Minibinder design against the intracellular proteinase inhibitor of Planifilum fulgidum

Target sequence: MAFRLTLENVGESPVRLTDQRARLSVGYLKEEQGVWEQELDALAGVTIPPGKSVQATATWRVDVPPGKYMVFLKGLTFSADGKQKLQDVGLGLFFVP

Starting binder sequence: GKETTTKEPPYPEIDENGDIVEVTEDIFTRDEEKKRLTVLKRQRWFDDNGKVIEVPLRHTLDYGTEEEIEKNN

Every structure and binding effect described here was predicted by computation, not measured.

Design 1. V55Q replaced a binder valine that lay against target V15 and F78. The predicted verdict was improved binding. The glutamine kept target V15, reached A80 and hydrogen-bonded to N9, suggesting that this edge of a hydrophobic patch suited a longer side chain with a polar tip. This became the working design.

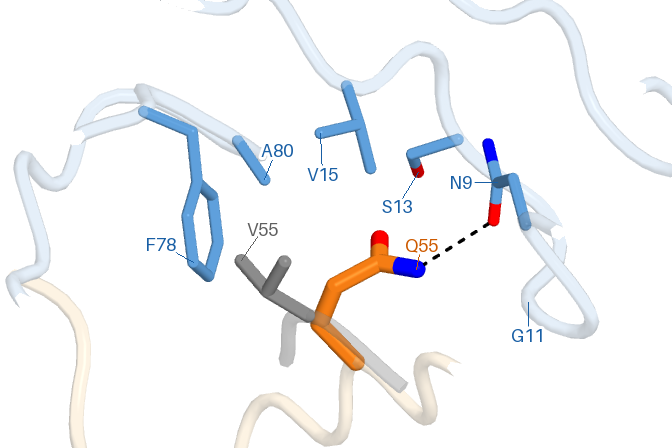
V55Q near target N9, V15, F78 and A80, with the old side chain gray, the new one orange and target residues blue. Here and below, any dashes link polar atoms that lie close in one sampled model; the text goes by what most predictions agree on, which may be fewer bonds.

Design 2. R30K, L40A, I53T and T60V changed residues that, respectively, hydrogen-bonded to the target L93 backbone, grazed V10, touched D81 and paired with the T6 backbone. Predicted binding suffered greatly. The pose shifted, the first three positions lost most or all contact, and binder V60 kept its pairing. Losing the arginine's hydrogen bond may have contributed.

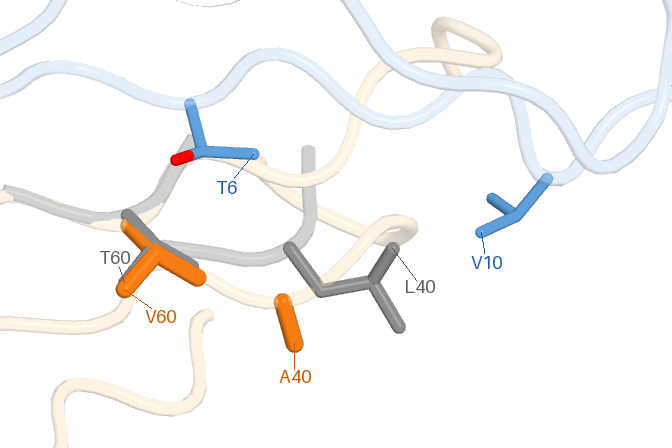
T60V and L40A with target T6 and V10.

Design 3. E13Y and D26L altered residues without steady target contact, H59M a histidine touching target L7, V89 and Q87, and I69L a helix residue against target A2, F3 and R4. Together they likely favored complex formation in the model. Binder M59 kept target L7 and V89 but dropped the Q87 hydrogen bond, while binder L69 added a backbone hydrogen bond to target R4. Methionine plausibly suited its nonpolar neighbors, though its effect was not isolated. All four entered the working design.

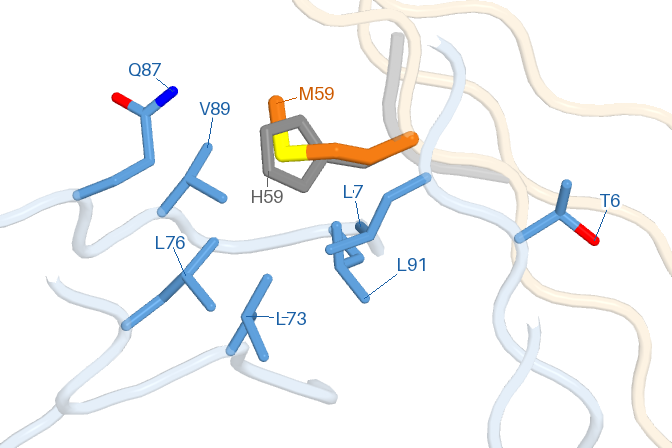
H59M among target L7, Q87, V89 and L91.

Design 4. E16M, D47Y and Q55Y replaced residues that hydrogen-bonded to the target L86 backbone, sat near like-charged D81 and touched F78, respectively. The computed verdict was reduced binding. Binder Y55 spread over target V15, F78 and A80, and binder Y47 removed the charge conflict, but M16 lost the hydrogen bond. That loss or the added aromatic bulk may have outweighed the gains.

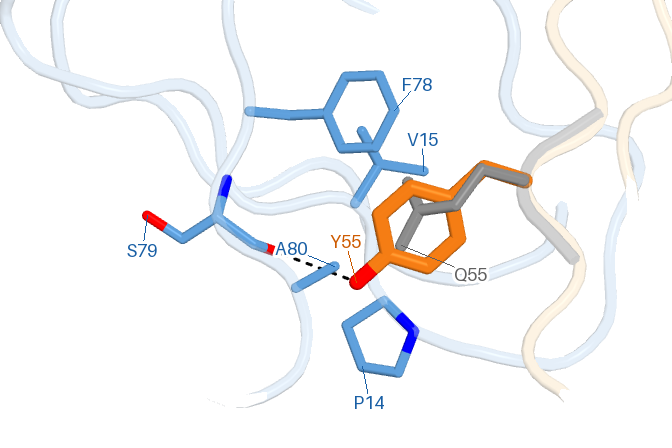
Q55Y beside target V15, F78, S79 and A80.

Design 5. D47N changed the aspartate near target D81, R58V an arginine salt-bridged to target E8, and N73Y a residue grazing target R4 and Q55. Modelled binding was essentially unaffected. Binder N47 hydrogen-bonded to target D81 and binder Y73 to target Q55, while binder V58 kept its backbone pairing without the salt bridge. Gains and losses may have cancelled, and the working design stood.

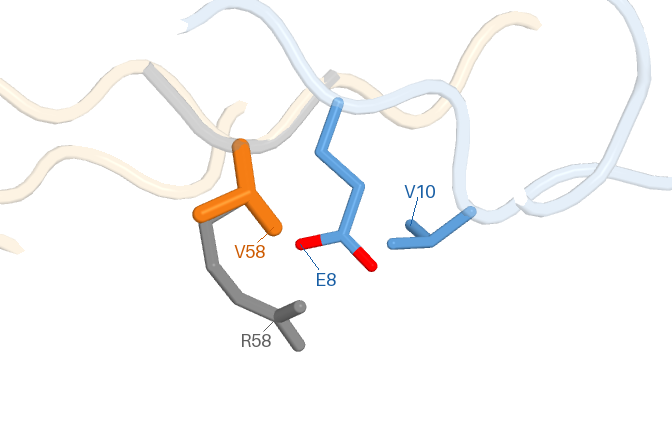
R58V beside target E8 and V10.

Design 6. V23I changed a residue without steady target contact, I53R one against target D81, and D62L one holding target R4 by backbone pairing and a salt bridge. The set was predicted to favor complex formation. Binder L62 kept only the pairing and R53 made little contact, while binder Q43 gained target F78 and the L86 backbone. The benefit may have been indirect, since the replaced residues' contacts did not explain it. All three were carried forward.

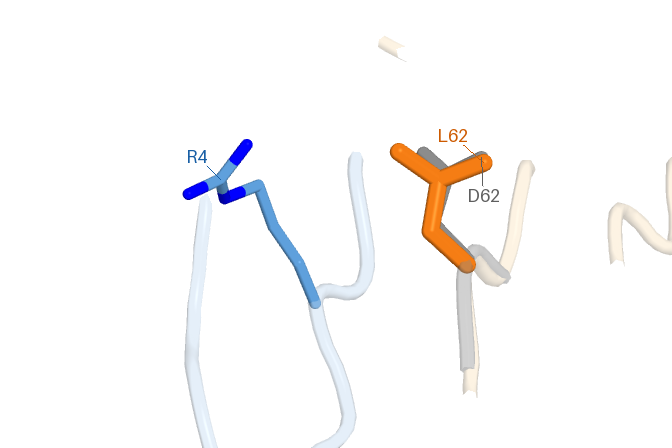
D62L beside target R4.

Design 7. L57K changed a leucine against target L7 and Q87, L61I one nestled among target F3, L5, L24, V71 and L91, and L62D one paired with target R4. The predicted verdict was reduced binding. Binder D62 regained its salt bridge, but I61 lost target F3 and V71, and binder K57 brought charge beside target L7, V15 and F78. A poorer hydrophobic fit was a plausible cause.

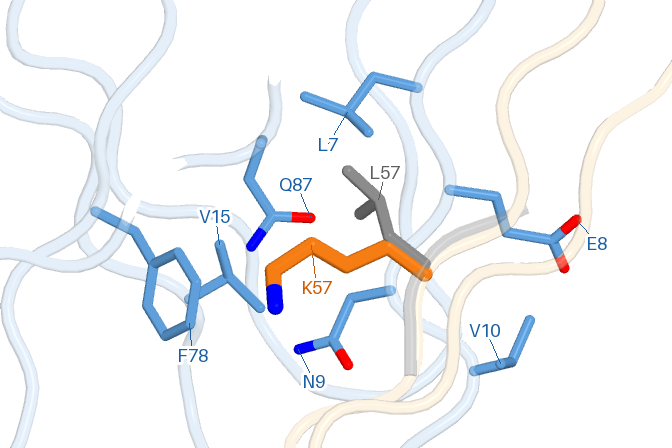
L57K among target L7, V15, F78 and Q87.

Design 8. F28Q, K41A, R53G and Q55V replaced residues that, respectively, skimmed target V89 to L91, held V89 and the D88 backbone, grazed D81, and touched V15 and F78. Computed binding suffered greatly. Binder Q28 hydrogen-bonded to the target G90 backbone, but binder A41 and G53 lost their predecessors' contacts. Restoring valine at position 55 probably contributed, given design 1, although it kept the same neighbors.

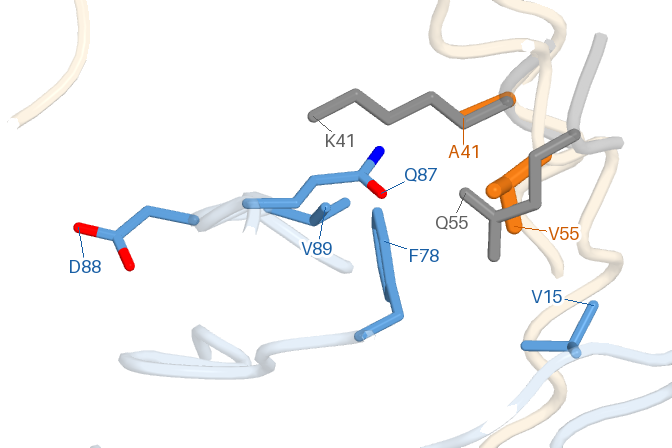
Q55V and K41A with target V15, F78, D88 and V89.

Design 9. F28Y and V39S changed residues beside target L91, R58N the salt-bridge partner of target E8, and G64M a glycine paired with target A2. They likely disfavored complex formation in the model. Backbone pairing survived, but binder S39 made only faint contact and N58 lost both the salt bridge and target V10. Because design 5 tolerated losing that bridge, thinner packing or added bulk at position 64 seemed likelier causes.

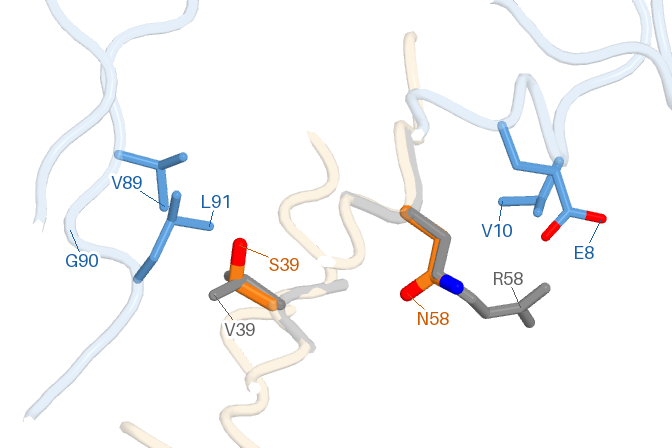
R58N and V39S with target E8, V10, V89 and L91.

Design 10. L26F and F28Y altered residues brushing target V89, and L57I the leucine against target L7 and Q87. The modelled verdict was sharply reduced binding. Binder F26 settled onto target V89, while binder I57 traded its partners for target V15 and F78. Binder D15 and N17 lost contacts along target K83 to K85, perhaps because the interface seated differently.

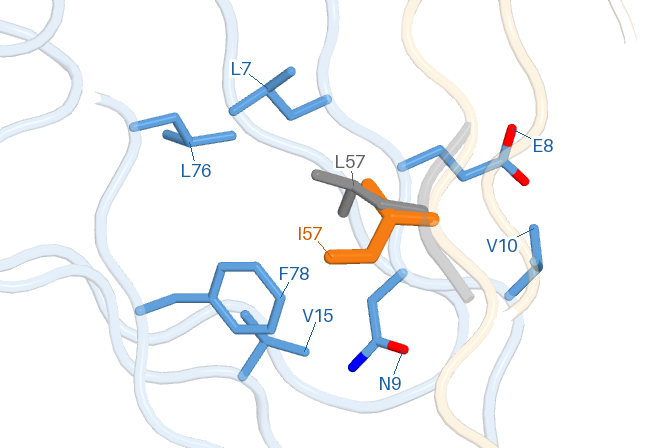
L57I among target L7, V15 and F78.

Design 11. N17Y changed a loop residue touching target K83 and the Q84 backbone, T60H the partner of target T6, and N73D a residue grazing target R4. Predicted binding suffered heavily. Binder Y17 kept its hydrogen bond, H60 added one to target E8, and binder D73 salt-bridged target R4. These gains did not explain the result, though binder Q43's loss of target F78 and Q87 might have.

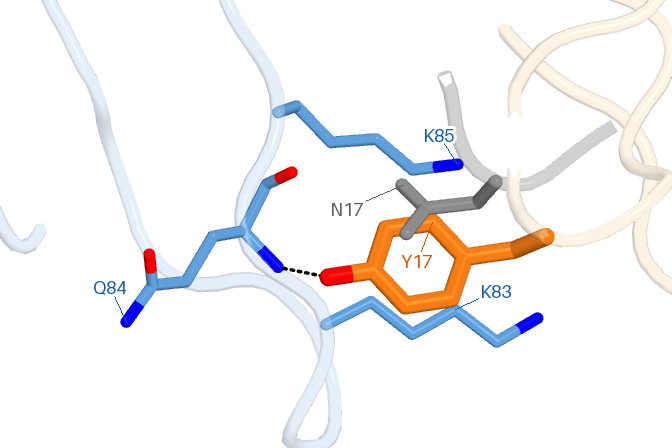
N17Y beside target K83, Q84 and K85.

Design 12. Q43T alone replaced a glutamine that touched target F78 and hydrogen-bonded to Q87 and the L86 backbone. It was predicted to disfavor complex formation. Threonine only brushed target Q87, and the binder's D15 and N17 lost contacts too. The position apparently needed glutamine's reach and hydrogen-bonding amide.

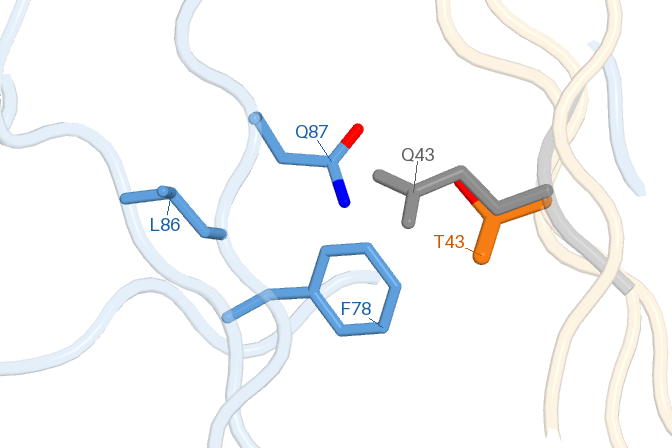
Q43T beside target F78, L86 and Q87.

Design 13. Q43Y changed the same glutamine, M59I the methionine against target L7 and V89, and G64K the glycine paired with target A2. The computed verdict was reduced binding. Binder I59 added target L5 and L91, and binder K64 stayed paired, but Y43 retained only target F78. As in design 12, the missing glutamine hydrogen bonds offered a likely reason.

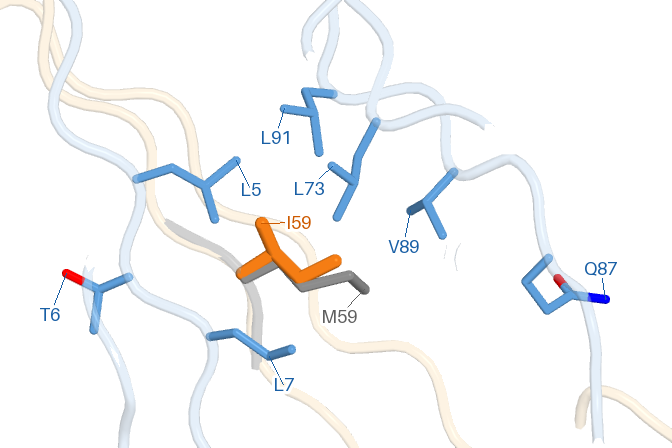
M59I among target L5, L7, V89 and L91.

Design 14. L37Y, L57D and L62Q replaced leucines contacting target L91 to L93, L7 and Q87, and the R4 backbone, respectively. Modelled binding suffered greatly. Binder Y37 and D57 gained hydrogen bonds to target L93 and Q87, and binder Q62 stayed paired, but R30 lost its bond to target L93. Placing a carboxylate against nonpolar target L7 was probably costly, since charged groups resist giving up water.

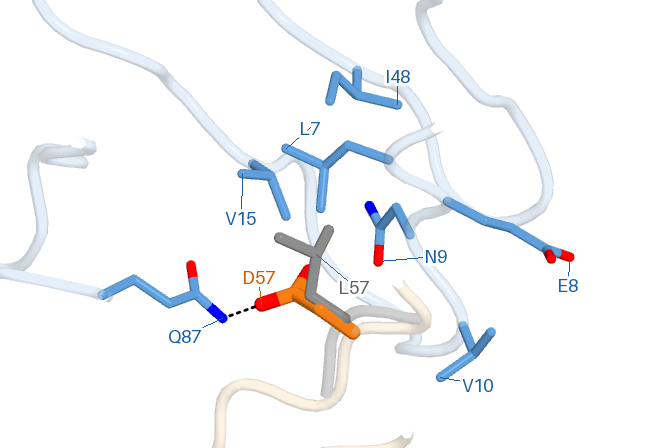
L57D among target L7, V15 and Q87.

Design 15. R30T and L37I changed residues that both touched target L93, and E70D a salt-bridge partner of target R4. They likely disfavored complex formation in the model. Binder D70 kept the bridge, but T30 and I37 both lost target L93. That loss apparently outweighed removing the arginine's charge from beside target K68.

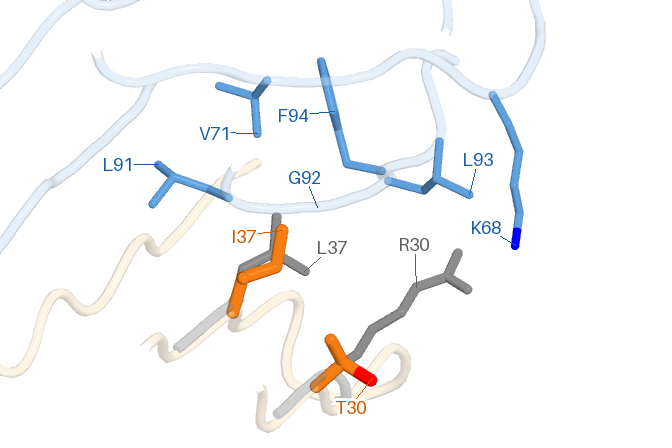
L37I and R30T with target K68, L91, G92 and L93.

Design 16. N17D, P56T, T60E and E70K replaced residues that hydrogen-bonded to the target Q84 backbone, lay against V10 and G11, paired with T6 and salt-bridged R4, respectively. The predicted verdict was reduced binding. Binder T56 and E60 maintained backbone pairing, but D17 lost its hydrogen bond and K70 its salt bridge. Either loss could have contributed.

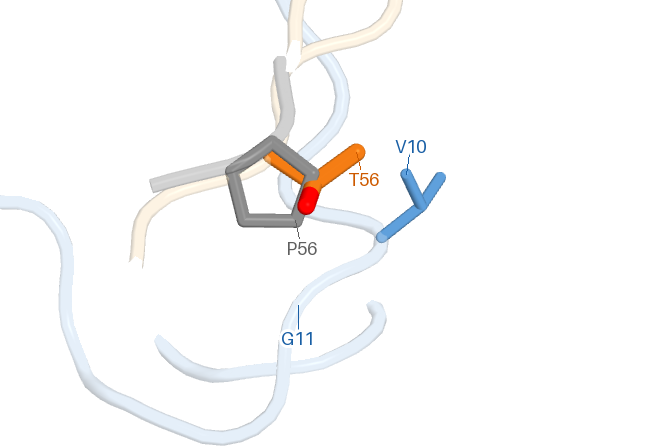
P56T beside target V10 and G11.

Design 6 was the best overall, with predicted binding far better than at the start. It carried E13Y, V23I, D26L, I53R, V55Q, H59M, D62L and I69L.

Final binder sequence: GKETTTKEPPYPYIDENGDIVEITELIFTRDEEKKRLTVLKRQRWFDDNGKVREQPLRMTLLYGTEEELEKNN

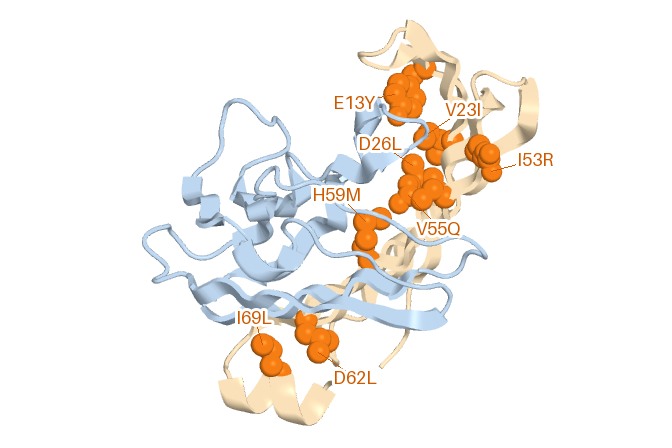
The final complex, with the target pale blue, the binder pale orange and side chains changed from the start as orange spheres.

The predictions favored a binder strand, positions 56 to 64, paired with the target backbone from A2 to V10 and presenting nonpolar L57, M59, L61 and Y63 to the surface around target F3, L5, L7 and L91. Beside it they favored glutamine at binder positions 43 and 55, the only preferences tested by single replacements. The best design also held target L93 with binder R30 and L37, target K83 to K85 with polar binder D15, N17 and D19, and target R4 with binder L69 and E70.

The predictions argued against shortening binder Q43. Less certainly, because the replacements came in groups, they argued against charge or beta-branching at binder position 57, isoleucine at 61, and replacing N17, F28, R30, L37, T60 or G64. Salt bridges from binder positions 58 and 62 appeared dispensable, and extra contacts alone did not ensure better predicted binding.